# Nanobody designs against a secreted Methylovorus protein

Target, a secreted protein from Methylovorus or one domain of it: MKHSWLSAALIAAFLAPLHSQADNSSTAAVQLIEVEDADCAINDGKLITLTNTQPQSGKVVWVDRWYLDKQTADHTKHVLDVEHPSASLGCSITRAGNQHWTIYSVTDLPG

Starting nanobody, numbered sequentially along the chain: EVQLVESGGGVVQPGGSLRLSCVASRIPVRKTIMAWYRQTPGNQRDWLATIKTTGNIFYADSVKGRFTVSRDNAKNTVYLQMNSLRPEDTALYYCRDIITNYWGQGTLVTVSS

This is the structural model for those sequences.
């Protein structure tokens, strides 16, 4: 009797992950926006604002400030709602050098 | 500083249409984020729509399909076209530059038979 190896076929099923892209864009509603500002323009900079583009859905936003691409200790909270949809953070370029902000978190304002 | 002037409000019958205008000065409307709000007596101002610098437009559910925002960069003006108006649309309508938080003065819309 001859036995063949025909029953030992390993099928490596490559399962591509199914990605559901149902992300609600609470974070996408909040943007860092450059605006022209006479004081910031002294050093060829722009004013950096933090804006809630859908202010009826209020947001609590935490940001971090970076100076010369190094994170500083500045970790600030901003409440952005119908009455105050944006906050001014500071100039992108100061006499001392370049700075920028990153969004640490965005959460919905209760109520 | 930014100055915004609304116009085009008035009295209209239910089912009618109005076009509101918001003329901006000291900032090009294409370089900011403009929004429309409305307010009834005793209430906070309600957000209606936003037009981003990209031209992308977002609407509150209460007005989607009836209200349309457009922008004319040459006239430095944002419009609110209001169709199929209802008595509950009666309000003072404001435009706002939401980057700088400045408001216009408002224009009154009254929808009544």
């Amino acid at each position: 009797m001859k036995h063949s190896w025909l029953s030992a076929a390993l099928i490596a099923a490559f399962l591509a992950p199914l990605h559901s892209q149902a992300d609600n864009s609470s974070t996408a509603a909040v943007q860092l926006i450059e605006v022209e500002d006479a004081d910031c323009a002294i050093n060829d900079g722009k004013l950096i604002t933090l804006t809630n583009t859908q202010p009826q859905s209020g947001k609590v936003v935490w940001v971090d400030r970076w100076y010369l691409d190094k994170q500083t200790a500045d970790h600030t909270k901003h409440v952005l709602d119908v009455e105050h949809p944006s906050a001014s953070l500071g100039c992108s370029i100061t006499r001392a050098g370049n700075q920028h902000w990153t969004i640490y978190s965005v959460t919905d304002l209760p109520g | 500083e930014v100055q915004l002037v609304e116009s085009g409000g008035g009295v209209v019958q239910p089912g009618g249409s109005l076009r509101l205008s918001c003329v901006a000065s000291r900032i090009p409307v294409r370089k900011t984020i403009m929004a429309w709000y409305r307010q009834t007596p005793g209430n906070q101002r309600d957000w209606l729509a936003t037009i981003k610098t990209t031209g992308n437009i977002f609407y509150a559910d209460s007005v989607k399909g009836r209200f349309t925002v457009s922008r004319d960069n040459a006239k430095n003006t944002v419009y609110l076209q209001m169709n199929s108006l209802r008595p509950e649309d009666t309000a003072l309508y404001y435009c706002r530059d939401i980057i700088t938080n400045y408001w216009g003065q408002g224009t009154l819309v009254t929808v009544s038979s």

Every structure and binding outcome here is a prediction, and nothing was measured.

## Trial 1: T50D

T50D sharply reduces predicted binding. The binder's T50, in CDR2, hydrogen-bonds to the backbone of target T53, whereas the variant cannot be placed reliably. Aspartate probably suits this spot poorly because it brings a charge and cannot donate a side-chain hydrogen bond.

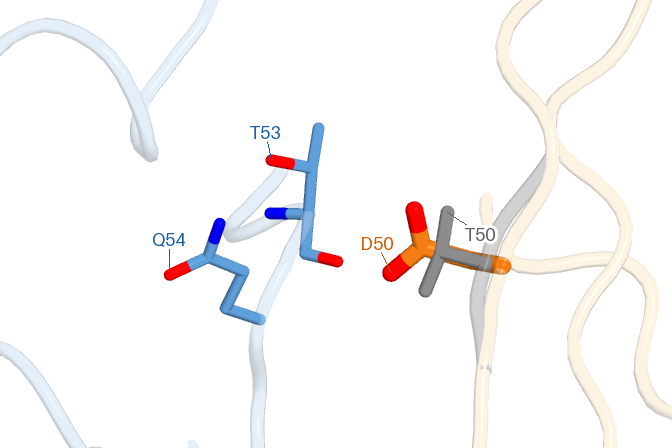
T50D overlaid on the earlier pose near target T53 and Q54, with the old side chain gray, the new one orange and target residues blue. Throughout, dashed lines are the polar contacts of just the one model drawn; the text counts only contacts that most of the models share.

## Trial 2: T50S

With T50S, computed binding goes down. Serine keeps a hydroxyl that could reach the target T53 backbone, yet the pose becomes uncertain. Threonine's methyl group may help orient that hydroxyl, so T50 stays.

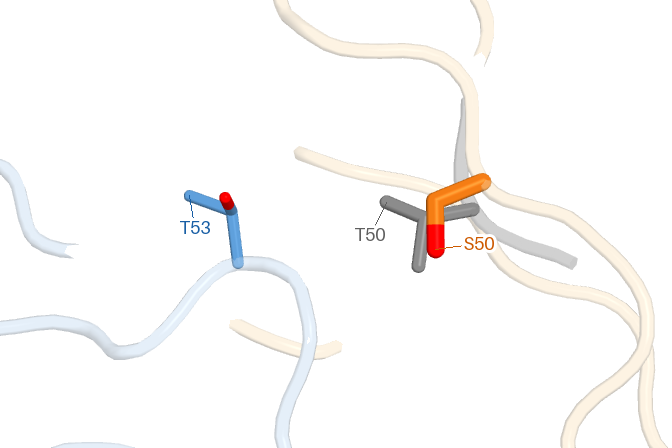
T50S beside target T53.

## Trial 3: R96Y

R96Y is expected to hurt binding. In CDR3, R96 hydrogen-bonds to the backbone of target V82 and lies against P85. Tyrosine yields no dependable pose, perhaps because its rigid ring cannot reproduce arginine's flexible reach and multiple donors.

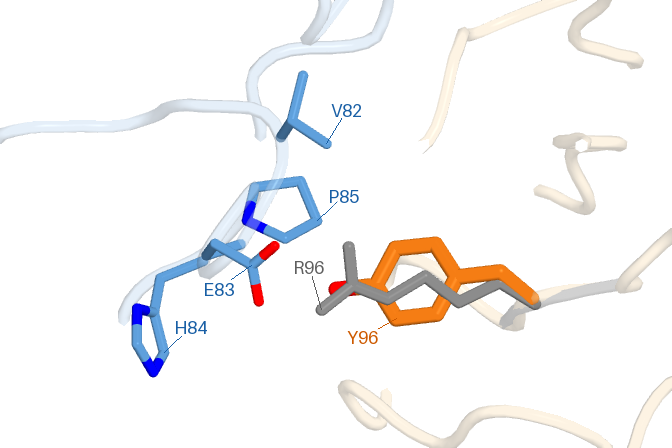
R96Y overlaid on the earlier pose near target V82, E83, H84 and P85.

## Trial 4: N101K

N101K makes the nanobody far less likely to bind, by the model. N101, in CDR3, rests on target P85, and with lysine no clear binding mode emerges. A long, charged chain may fit badly against the proline.

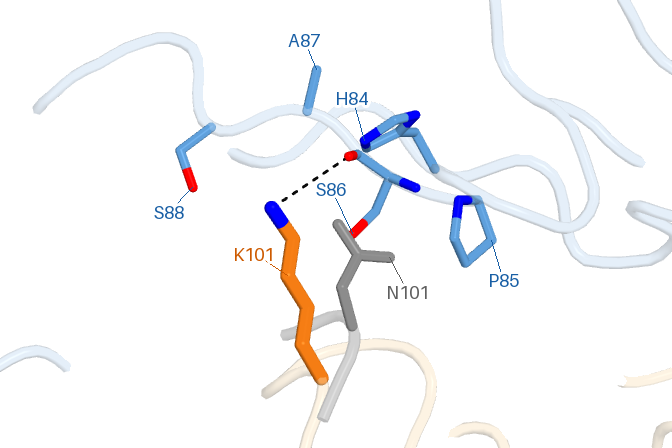
N101K beside target H84 through S88.

## Trial 5: I99E

Computed binding falls steeply with I99E. The CDR3 isoleucine packs against target I33 and V35 while its backbone hydrogen-bonds to S86. The variant's placement is unreliable, plausibly because a carboxylate is costly to bury against hydrophobic side chains.

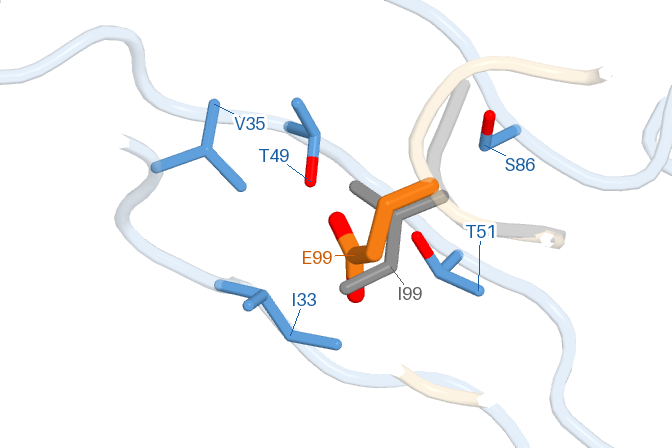
I99E overlaid on the earlier pose near target I33, V35, T49, T51 and S86.

## Trial 6: I98N

I98N greatly reduces predicted binding. The binder's I98, also in CDR3, sits against target P85, and asparagine leaves the pose unresolved. The proline ring likely favors a hydrocarbon partner over a polar amide.

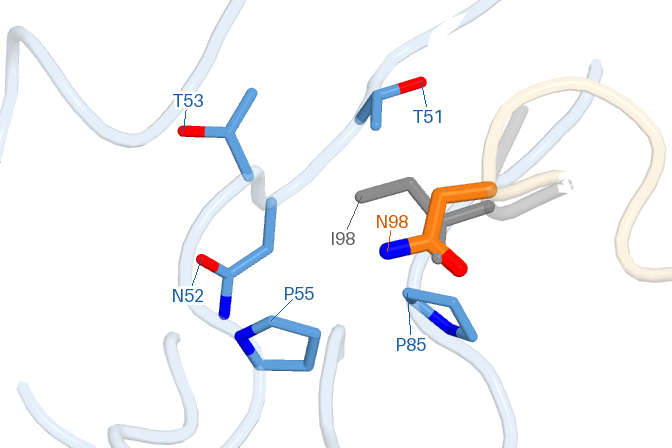
I98N overlaid on the earlier pose near target T51, N52, T53, P55 and P85.

## Trial 7: I98Y + I99L

I98Y + I99L lowers computed binding. The original isoleucines cover target P85, I33 and V35, but the variant has no trustworthy pose. Both replacements can make hydrophobic contacts, so shape may matter too, although neither can be blamed individually.

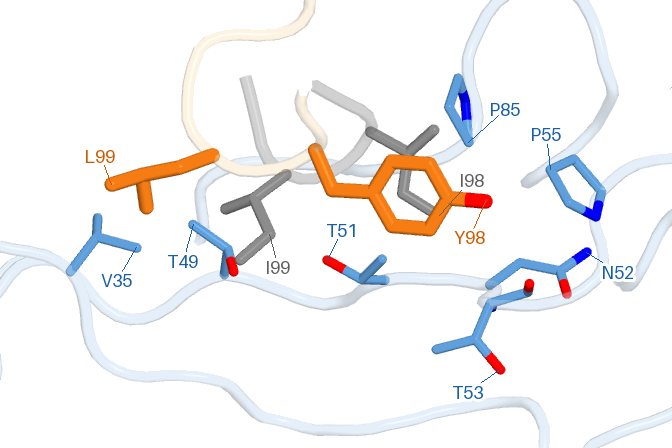
I98Y + I99L overlaid on the earlier pose near target V35, T49, T51, T53, P55 and P85.

## Trial 8: N101T

N101T greatly improves predicted binding and becomes the current lead. Threonine keeps the contact with target P85 and adds S86, and the nanobody shifts. Its framework Y37 gains a hydrogen bond to the target V82 backbone, W47 meets V82, and F58 meets Q54. Three contacts go: binder I33 with target I33, binder K52 with target T53, and binder I99 with target V35. The gain may owe more to this repositioning than to threonine's own contacts.

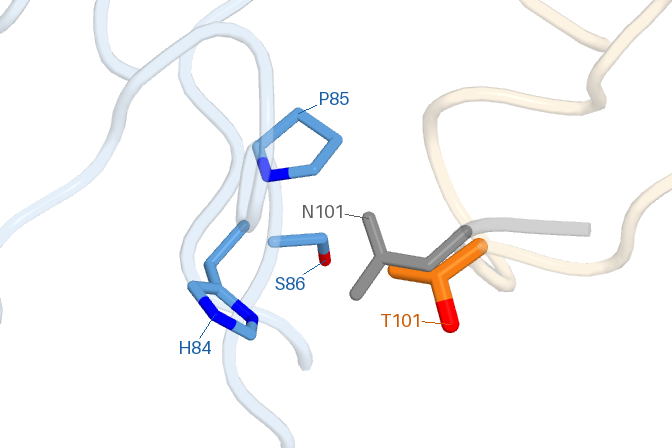
N101T beside target H84, P85 and S86.

## Trial 9: I33V

I33V is expected to hurt binding badly. In the current lead, this CDR1 isoleucine leans on target T53, while valine gives no reliable pose. In this arrangement, a side chain one carbon shorter may fail to span the gap.

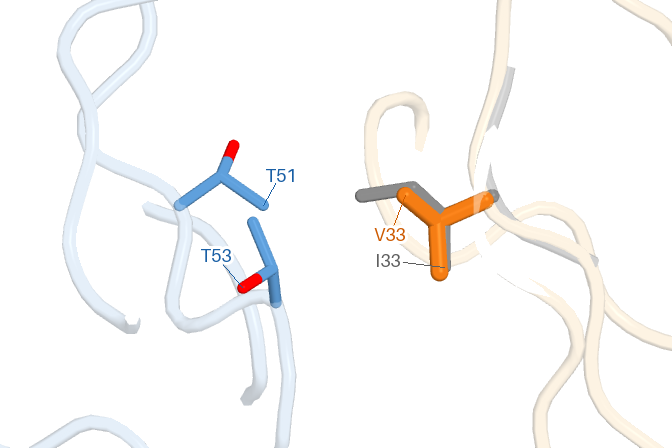
I33V overlaid on the earlier pose near target T51 and T53.

## Trial 10: I98L

Predicted binding is much reduced by I98L. Isoleucine touches target P55 and P85, whereas leucine touches T53 and P85. Binder I33 regains target I33, and binder D46 and W47 pick up Q56 and Q54, respectively. However, binder Y37 and W47 lose target V82, and binder I99 loses its backbone bond to S86. Those losses may outweigh the gains in this setting.

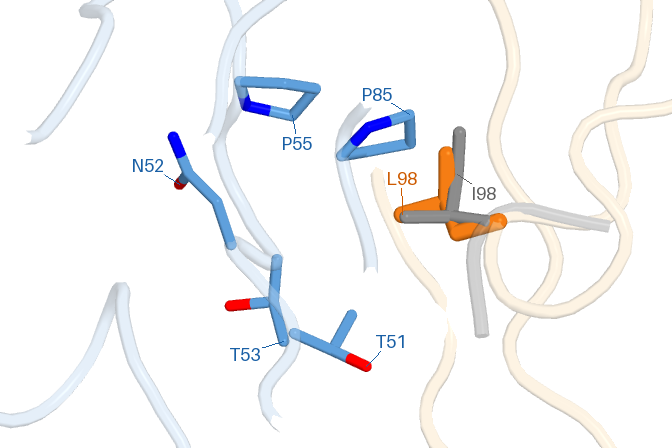
I98L beside target T51, N52, T53, P55 and P85.

## Trial 11: K52T

Computed binding goes up with K52T, which is carried forward. The CDR2 lysine only grazes target T53 and Q54, while threonine packs against target I33. The pose moves again: binder I33 leaves target T53 for I33 and V35, and binder K31 reaches E36. Binder R96 stops packing against P85, and binder I99 leaves target I33. The shorter, uncharged residue probably lets CDR1 and CDR2 settle onto the hydrophobic strand.

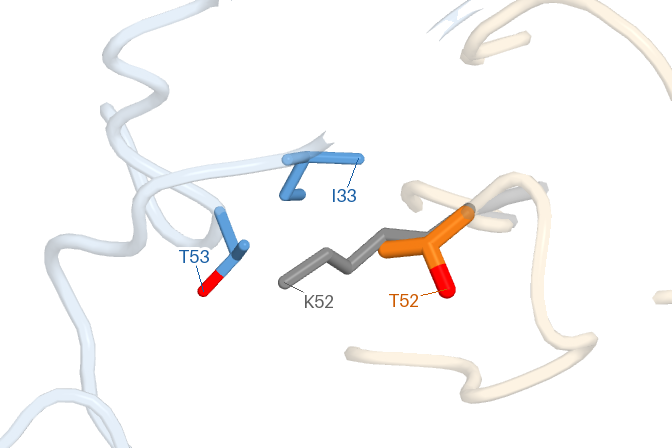
K52T near target I33 and T53, with the old binder overlaid on the new pose.

## Trial 12: T53P + F58Y

T53P + F58Y improves predicted binding, and both CDR2 substitutions enter the current lead. Binder T53 rests on target V35, whereas proline only brushes I33, E34 and V35. Y58 keeps phenylalanine's packing against target T53 and Q54 and adds a hydrogen bond to Q31. That bond or a stiffer loop could contribute, but the pair does not separate them.

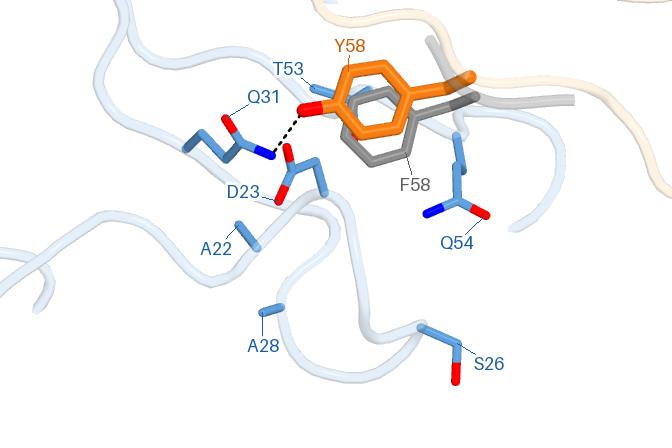
F58Y beside target A28, Q31, T53 and Q54.

## Trial 13: K31Y + P53Y + Y58E + I99P

With K31Y + P53Y + Y58E + I99P, binding is far less likely, by the model. Binder position 31 loses its packing and backbone bond with target E36, and Y53 reaches target L10 and I11. E58 hydrogen-bonds to Q54 but gives up the ring's packing and the Q31 bond. P99 trades target V35 and T49 for I33 and a backbone bond to S86.

In the shifted pose, binder I33 leaves target I33, V35 and T51 for T53. Losing CDR1's hold on the strand may be the main cost, though no single substitution is isolated.

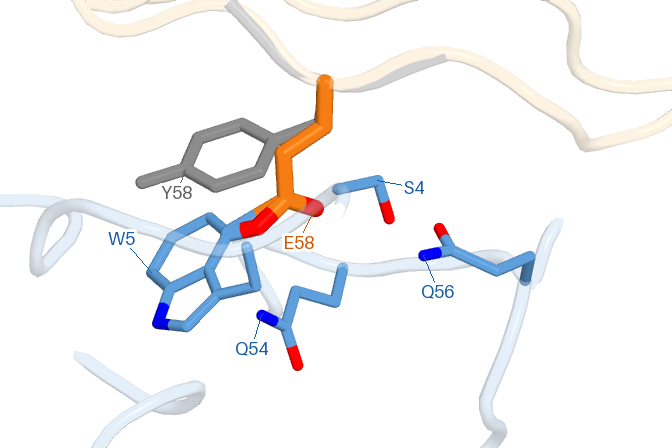
Y58E near target S4, W5, Q54 and Q56, with the old binder overlaid on the new pose.

## Trial 14: K31R + Y58K

K31R + Y58K sends computed binding down. R31 still touches target E36 but lacks the backbone-to-backbone bond. K58 keeps contact with target T53 and Q54 and hydrogen-bonds to the T27 backbone in place of Q31. Either the lost E36 bond or the missing ring could be responsible.

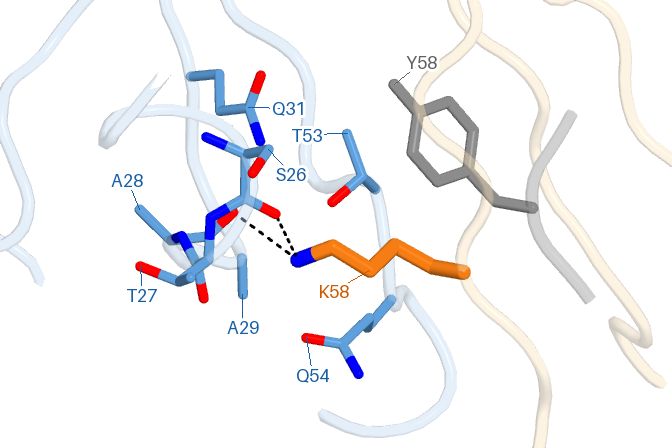
Y58K beside target T27, A28, Q31, T53 and Q54.

## Trial 15: K31N + I33V + Y58F + I98L

Predicted binding is improved by K31N + I33V + Y58F + I98L, and all four are kept. N31 hydrogen-bonds to the target E36 backbone and packs against E36 and V35. V33 releases V35 but retains target I33 and T51. F58 gives up the Q31 bond and stays on target T53 and Q54. L98 touches P55 and P85, where isoleucine touches P85 and S86. Binder T50, T52 and R96 gain packing on target T53, I33 and P85, respectively, while binder Y37 loses V82.

I33V and I98L are each predicted to hurt badly in trials 9 and 10. The changed pose or their new neighbors may accommodate them here, which does not show that either helps by itself.

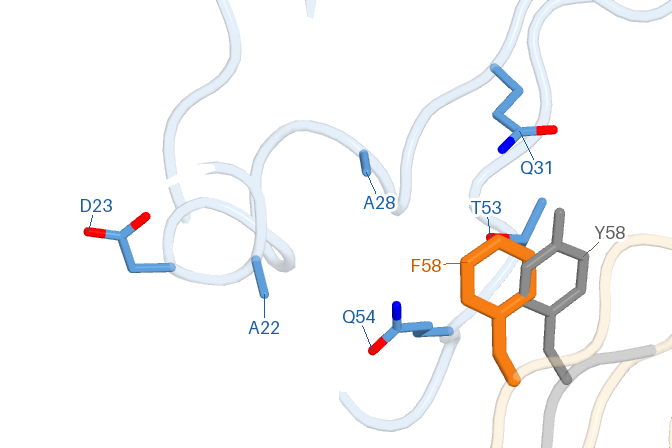
Y58F beside target A28, Q31, T53 and Q54.

## Trial 16: T101N

T101N leaves predicted binding essentially unchanged, and the current lead keeps threonine. T101 now only skims target E83 and P85, while asparagine hydrogen-bonds to the E83 backbone. Threonine's advantage in trial 8 apparently depends on the surrounding design.

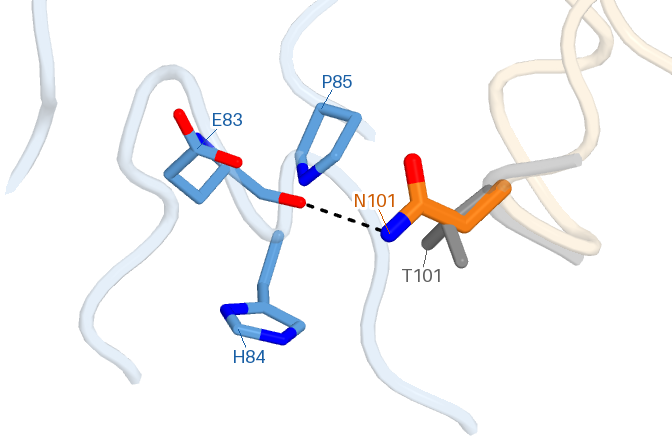
T101N beside target E83, H84 and P85.

## Trial 17: N31R + R96P + L98G + T101S

Computed binding drops heavily with N31R + R96P + L98G + T101S. No credible pose remains. Proline cannot supply R96's bonds to the target V82 and E83 backbone, and glycine has no side chain to cover P55 and P85. N31's fit against target V35 and E36 and T101's light contacts may also suffer, so the cause cannot be narrowed to one substitution.

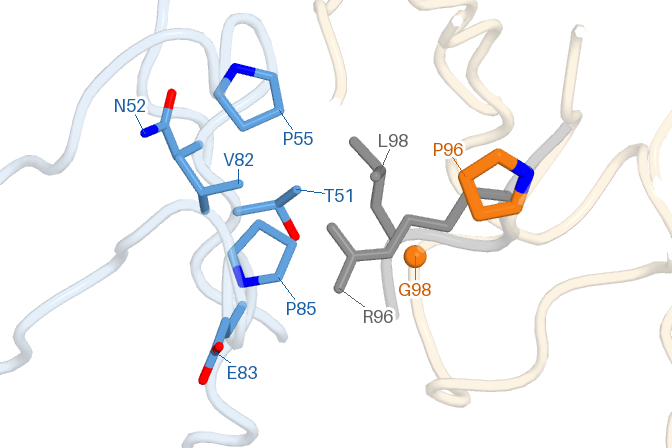
L98G and R96P overlaid on the earlier pose near target T51, N52, P55, V82, E83 and P85.

## The final design

The best design comes from trial 15 and differs from the start by K31N + I33V + K52T + T53P + I98L + N101T. Its predicted binding is greatly improved, and its interface is modelled with confidence.

Final nanobody: EVQLVESGGGVVQPGGSLRLSCVASRIPVRNTVMAWYRQTPGNQRDWLATITPTGNIFYADSVKGRFTVSRDNAKNTVYLQMNSLRPEDTALYYCRDLITTYWGQGTLVTVSS

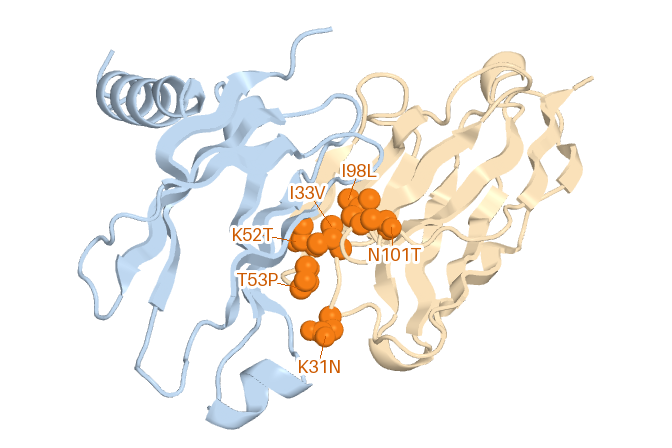
The whole final complex, with the target pale blue, the binder pale orange and side chains that differ from the start as orange spheres.

## What this target wants from a binder

The predictions favor compact, uncharged side chains over the strand carrying target I33 and V35. Binder V33, T52 and P53 gather around target I33, while N31 covers V35 and bonds to the E36 backbone. Along target T53 to Q56, they favor threonine at binder position 50 for its backbone hydrogen bond and an aromatic ring at 58, with framework W47 alongside. The tyrosine hydroxyl at 58 appears dispensable.

At the target loop from V82 to P85, the model prefers arginine at binder position 96 to bond with the backbone, and isoleucine or leucine at 98 to cover P55 and P85. Binder position 101 accepts threonine or asparagine in the final setting.

The predictions argue against D or S at binder position 50, Y at 96, N at 98, E at 99 and K at 101. Charged residues at 58, and R or Y at 31, also fare poorly, though only in combinations. Even conservative substitutions at 33 and 98 seem to depend on their setting and deserve another look whenever the pose moves.